The target is a type II toxin-antitoxin system RelE/ParE family toxin from Jiella.

Target sequence: MKRIVWETKALREFDEALSYLAARNEQAALALEKRISDAIALLARNSIGRPTRSAGVRQKLVLRTSYCVHYRIVGSDLVVLDVRHQRRKDPVEGS

Starting nanobody (numbered sequentially along the chain): QVQLVESGGGLVQAGGSLRLSCAASGRTIDTYVMAWFRQAPGKEREFVAAVRPLGKAYYADSVKGRFTISRDNAKNTVFLQMNSLKPEDTAVYYCAAVDFGRYFYDPSNYDYWGQGTQVTVSS

In silico complex, binder last:
Amino acid sequence: MKRIVWETKALREFDEALSYLAARNEQAALALEKRISDAIALLARNSIGRPTRSAGVRQKLVLRTSYCVHYRIVGSDLVVLDVRHQRRKDPVEGS
Amino acid sequence: QVQLVESGGGLVQAGGSLRLSCAASGRTIDTYVMAWFRQAPGKEREFVAAVRPLGKAYYADSVKGRFTISRDNAKNTVFLQMNSLKPEDTAVYYCAAVDFGRYFYDPSNYDYWGQGTQVTVSS
């Protein structure tokens, strides 16, 4: 199982997004955090994300959340590059 | 490596308050979820509270409204303010750290643990 490492920007942006959502709907924020956390843990056991146009960058749509995780495998680390809301029908670019 | 040292435990009467501190060293805690767990004799270690890097806190139902976790990243320190203490809060309290983005309710996911501090609440 790989060690999960967050890039500073990704950590800050997702932590801020969770706090923003929690101010409006705490149960929704808790559910989102749990689903993203569970998905990243599964990726750390088995990288099932899809490749992207950026070399080495993989993506995983987290079911029931409309969020996409962008990550890279670096040795024994799973590096989280971005976690953001996927706009409806918009492609995930370069991530 | 992160070293965690708890302090502030002791004996207190029911209804009283205690403030636990967890001093971290070796590495800054700014990217960790920091948590408190507790273990009463004959019981499994159980989740008490956690706080994300930017300050969002989570609590076990049994302590919600009575306990407050906080962090001071500049001082590399985590606190647990325990109010309205009950005899069932009697336990050894452990500070722990896990990487952000991991399931923080499960003690088996935590890489770093303190030695624990005893809290005893008398009736």

All effects described here are computed rather than measured, by predicting structures and assessing their binding interfaces.

The first candidate carries p.Phe100Leu in CDR3, and it underperforms the starting design in silico. Neither design is placed reliably on the target, so contacts cannot explain the difference. Phe100 stays.

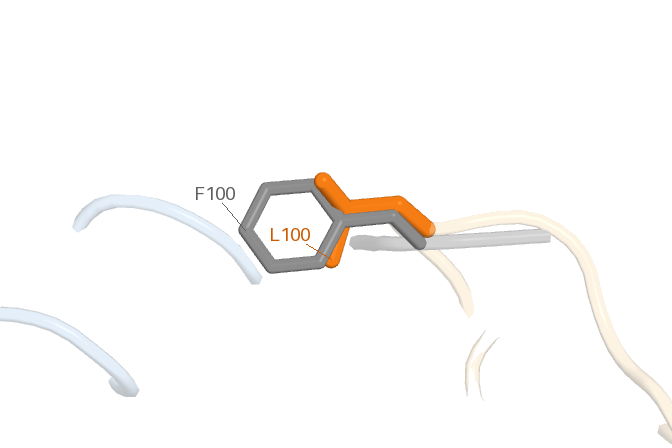
Close-up of p.Phe100Leu with the old binder laid onto the new pose, the old side chain gray and the new one orange; target residues, blue elsewhere, are too distant to be drawn. Here and below, any dashes link polar atoms that lie close in one sampled model; some don't hold up in repeat predictions, and the text doesn't count them.

With p.Tyr105Leu in CDR3, the modelled interface improves greatly. The nanobody now takes a well-defined position, although Leu105 has no consistent target contact. The benefit may be indirect, with the smaller side chain letting the loop settle. This becomes the best design so far.

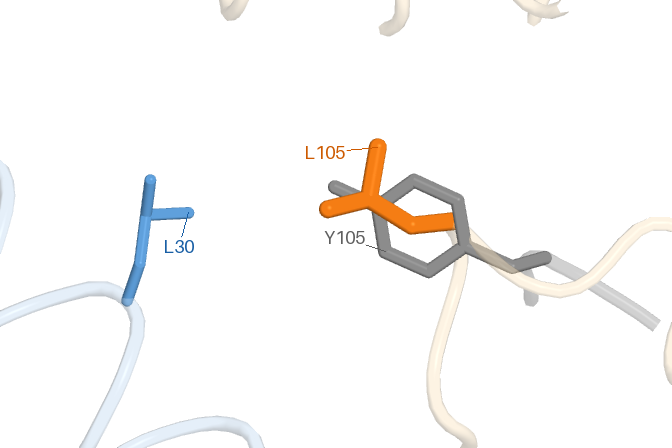
The p.Tyr105Leu site, with target Leu30.

The CDR3 substitution p.Gly101Pro is predicted to make binding far weaker. Gly101 only grazes target Trp6 and Ser37, yet with proline the placement of the whole nanobody becomes uncertain. The loop probably needs glycine's small size or a backbone shape that proline's ring forbids. Gly101 is kept.

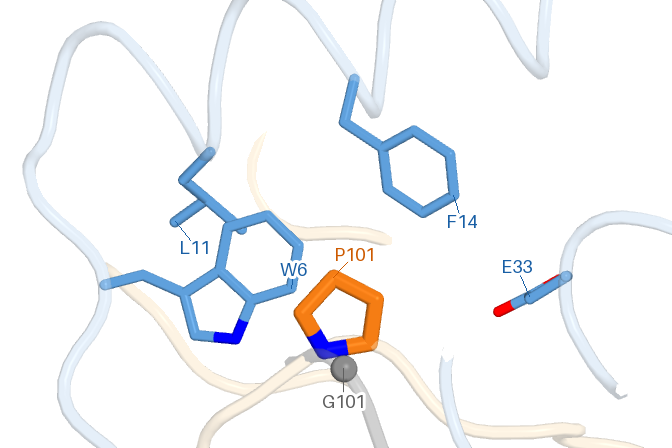
The p.Gly101Pro site, with target Trp6, Leu11, Phe14 and Glu33.

With p.Tyr58Asn in CDR2, the modelled interaction gets weaker. Tyr58 rests against target Leu30, whereas asparagine just brushes it and target Glu26. Binder Arg52 also loses its hydrogen bond to the backbone of target Asp15. Either loss could contribute, and the substitution is dropped.

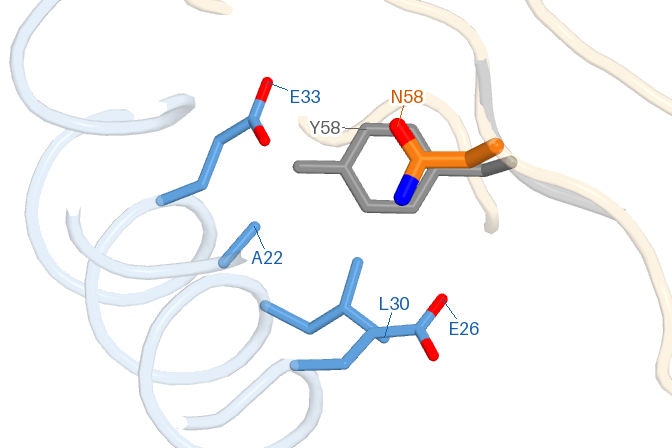
Target Ala22, Glu26, Leu30 and Glu33 around p.Tyr58Asn.

The candidate with p.Lys56Arg in CDR2 is predicted to bind more tightly. Lysine hardly reaches target Ser19, Ala22 and Glu26, while arginine forms a salt bridge with target Asp15 and lies against Leu18 and Ser19 on the same helix. Binder Arg52 gives up its contacts with Asp15, and binder Leu54 gains packing against target Leu11. Arginine's longer reach and broad charged group plausibly favor this exchange of partners. Arg56 is carried forward.

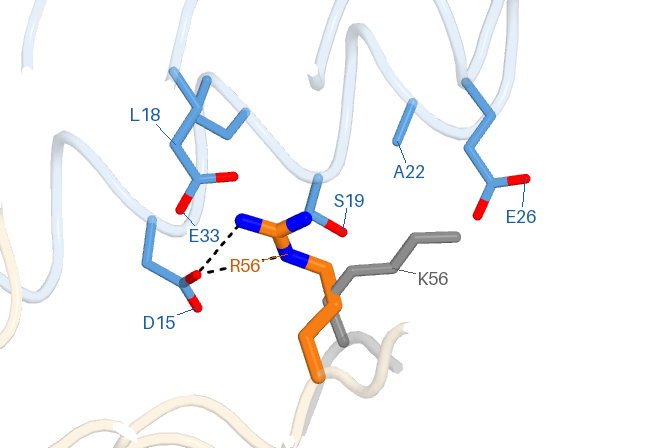
The p.Lys56Arg site, with target residues including Asp15, Leu18 and Ser19.

Next, p.Tyr58Thr leaves the modelled interface about as good as before. Tyrosine's packing against target Glu26 and Leu30 shrinks to a light touch on Leu30. However, binder Arg56 gains a hydrogen bond to target Ser19 and a salt bridge with target Glu33, and binder Arg102 meets target Met1. These gains may offset the missing ring. The best design so far retains Tyr58.

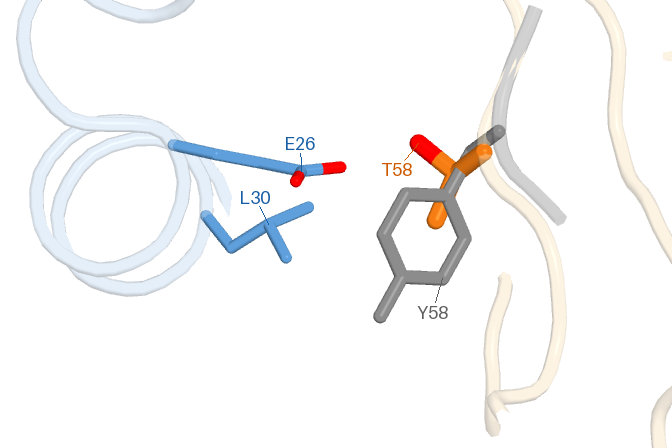
Target Glu26 and Leu30 beside p.Tyr58Thr.

The modelled interface deteriorates sharply with p.Tyr103Leu in CDR3. Tyr103 leans on target Lys34, but leucine merely skims target Ser37, and neighboring binder Phe104 loses its packing against target Leu30. A flat ring seems to cover this helix better than a shorter, branched side chain. Leucine is not adopted.

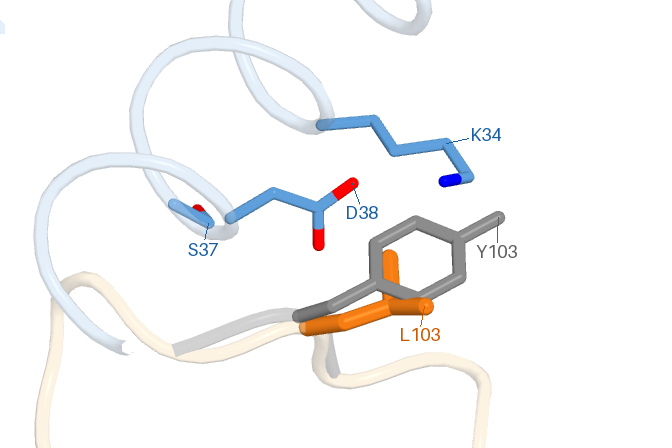
The p.Tyr103Leu site, with target Lys34, Ser37 and Asp38.

The p.Phe100Ile candidate underperforms in silico by a wide margin. Phe100 nestles against target Trp6, Leu11 and Phe14, and its backbone hydrogen-bonds to Trp6. With isoleucine, no dependable binding arrangement emerges. Together with the earlier leucine result, this suggests that the patch needs aromatic shape as well as hydrophobicity. Phe100 remains.

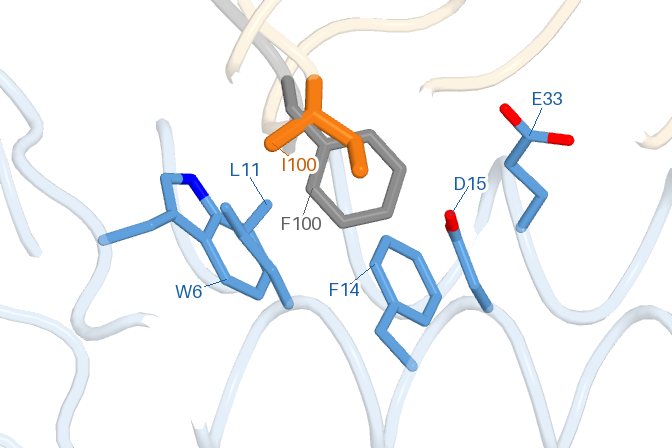
The p.Phe100Ile site, with target residues including Trp6, Leu11 and Phe14.

With p.Arg52Gln in CDR2, the nanobody is predicted to bind more weakly. The salt bridge from Arg52 to target Glu33 becomes a hydrogen bond from a neutral side chain, and binder Arg102 comes away from target Ile4. Binder Arg56 picks up a salt bridge with Glu33, apparently without making up the difference. Arg52 is retained.

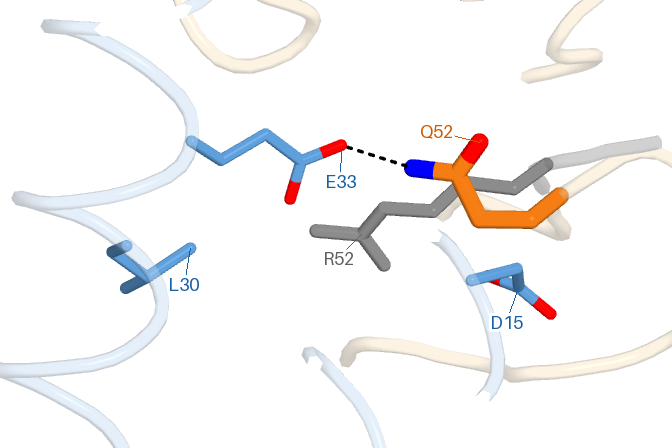
Target Asp15, Leu30 and Glu33 around p.Arg52Gln.

After p.Phe104Tyr in CDR3, the modelled interaction gets much weaker. Phe104 sits against target Leu30 and Glu33; tyrosine keeps the Glu33 packing and adds a hydrogen bond there, but leaves Leu30. Binder Arg52 gains a salt bridge and binder Leu54 a backbone hydrogen bond, both with target Asp15, while binder Arg102 loses target Ile4. The new polar bonds seem not to repay the lost hydrophobic packing, so Phe104 stays.

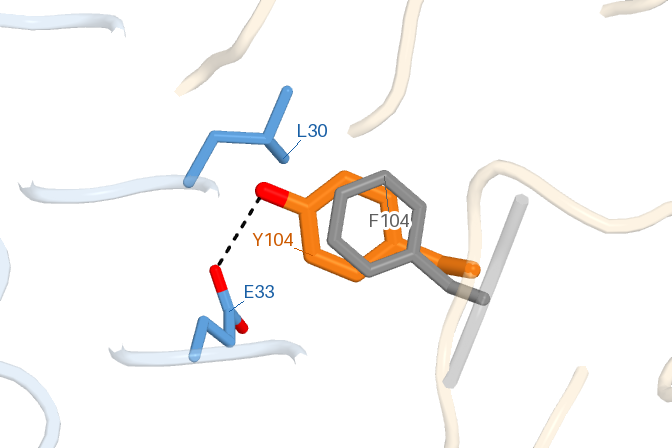
The p.Phe104Tyr site, with target Leu30 and Glu33.

The candidate carrying p.Tyr103Trp far outperforms the best design so far in silico. Where tyrosine lies only against target Lys34, tryptophan spans Leu30, Glu33, Lys34 and Ser37 of that helix. Binder Asp99 gains a hydrogen bond to the backbone of target Ile4, and binder Arg102 reaches target Met1. Packing is lost between binder Arg56 and target Leu18, and between binder Phe104 and target Glu33. The larger ring's coverage of successive helical turns probably outweighs these losses, and Trp103 is carried forward.

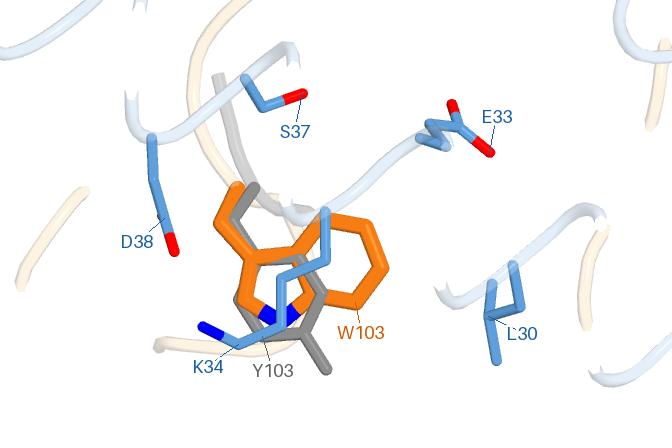
Target Leu30, Glu33, Lys34, Ser37 and Asp38 around p.Tyr103Trp.

When p.Leu105Tyr restores the starting residue, the modelled interface deteriorates markedly. Leucine has no lasting target contact, and tyrosine adds only a glancing one with target Leu30. Elsewhere, binder Arg52 takes target Asp15 back from binder Arg56, binder Leu54 loses target Leu11, and binder Arg27 loses target Arg3. The bulkier ring may shift how the whole nanobody sits. Leu105 is kept.

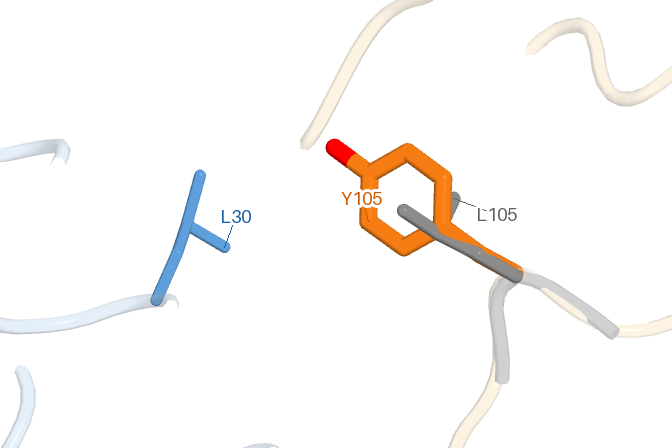
Target Leu30 beside p.Leu105Tyr.

With p.Trp103Lys, binding is predicted to be far weaker. Tryptophan's broad contact along target Leu30 to Ser37 is gone, and the complex can no longer be modelled with confidence. A thin, flexible lysine is probably a poor replacement for the ring, and its charge may be unwelcome near target Lys34. Trp103 remains.

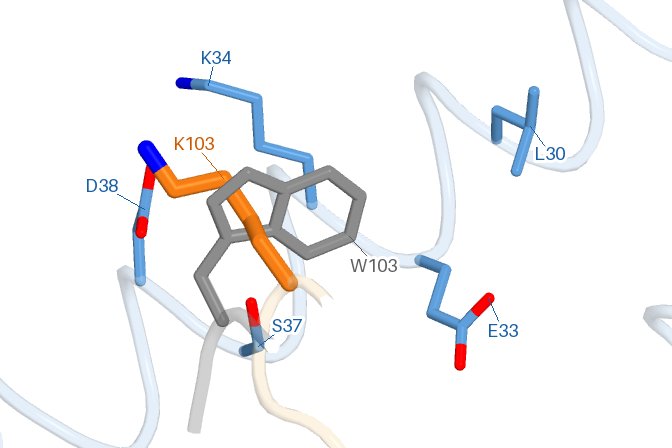
The p.Trp103Lys site, with target Leu30, Glu33, Lys34, Ser37 and Asp38.

The CDR3 substitution p.Pro107Ala performs about the same in silico as the best design so far. Neither residue consistently touches the target, and the loop does not appear to depend on proline's rigidity here. The substitution is not taken up.

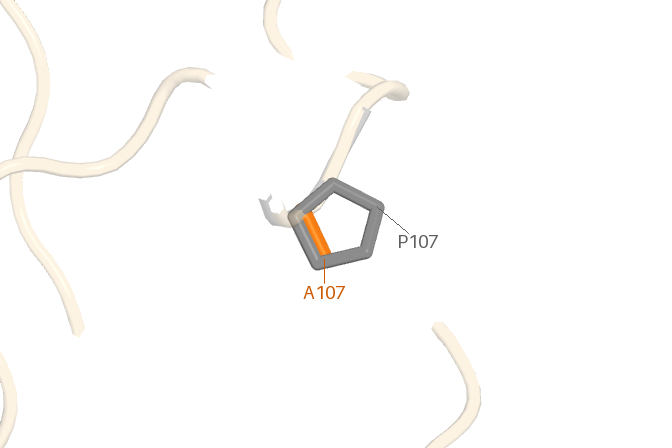
The p.Pro107Ala site, with no target residue near enough to be drawn.

With p.Asp99Arg in CDR3, the modelled interaction is essentially unchanged. Asp99 contacts target Ile4 and hydrogen-bonds to its backbone, whereas arginine lies against target Arg3 despite their shared positive charge. Binder Arg27 loses its own contact with Arg3, and binder Arg56 regains target Leu18. These changes seem to cancel out, and Asp99 stays.

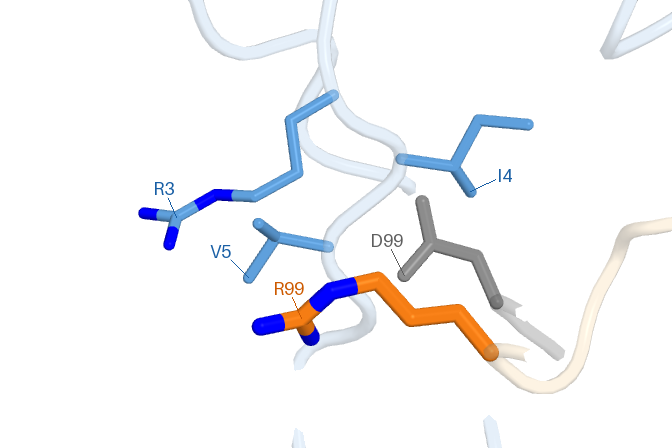
Target Arg3, Ile4 and Val5 around p.Asp99Arg.

The p.Asp30Ser candidate, altered in CDR1, is predicted to bind about as tightly as the best design so far. Neither aspartate nor serine holds a contact with the target. Binder Arg56 again picks up target Leu18, with no evident benefit, and binder Asp30 is retained.

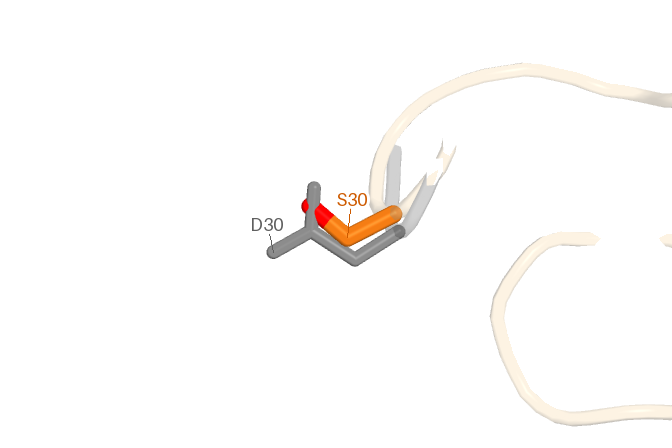
The p.Asp30Ser site, with no target residue close enough to show.

The best design overall carries p.Lys56Arg + p.Tyr103Trp + p.Tyr105Leu. It has a confidently modelled interface and is predicted to bind far more tightly than the starting nanobody.

Final sequence: QVQLVESGGGLVQAGGSLRLSCAASGRTIDTYVMAWFRQAPGKEREFVAAVRPLGRAYYADSVKGRFTISRDNAKNTVFLQMNSLKPEDTAVYYCAAVDFGRWFLDPSNYDYWGQGTQVTVSS

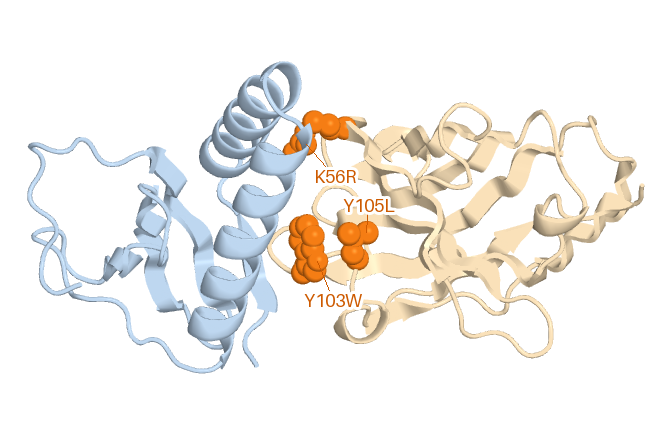
The whole final complex, with the target pale blue, the binder pale orange and the side chains that differ from the start as orange spheres.

The predictions favor a binder that lays aromatic CDR3 side chains on this target: Phe100 on the hydrophobic patch of target Trp6, Leu11 and Phe14, Trp103 along the target helix from Leu30 to Ser37, and Phe104 on target Leu30. They also favor binder Gly101 and Leu105, which make little direct contact and probably support the loop's fit. In CDR2, arginines suit the target's acidic residues, with binder Arg52 pairing with target Glu33 and binder Arg56 with target Asp15.

The models tolerate serine at binder position 30, arginine at 99, alanine at 107 and threonine, though not asparagine, at 58. They argue against aliphatic replacements at 100, proline at 101, leucine or lysine at 103, tyrosine at 104 or 105, and neutral glutamine at 52.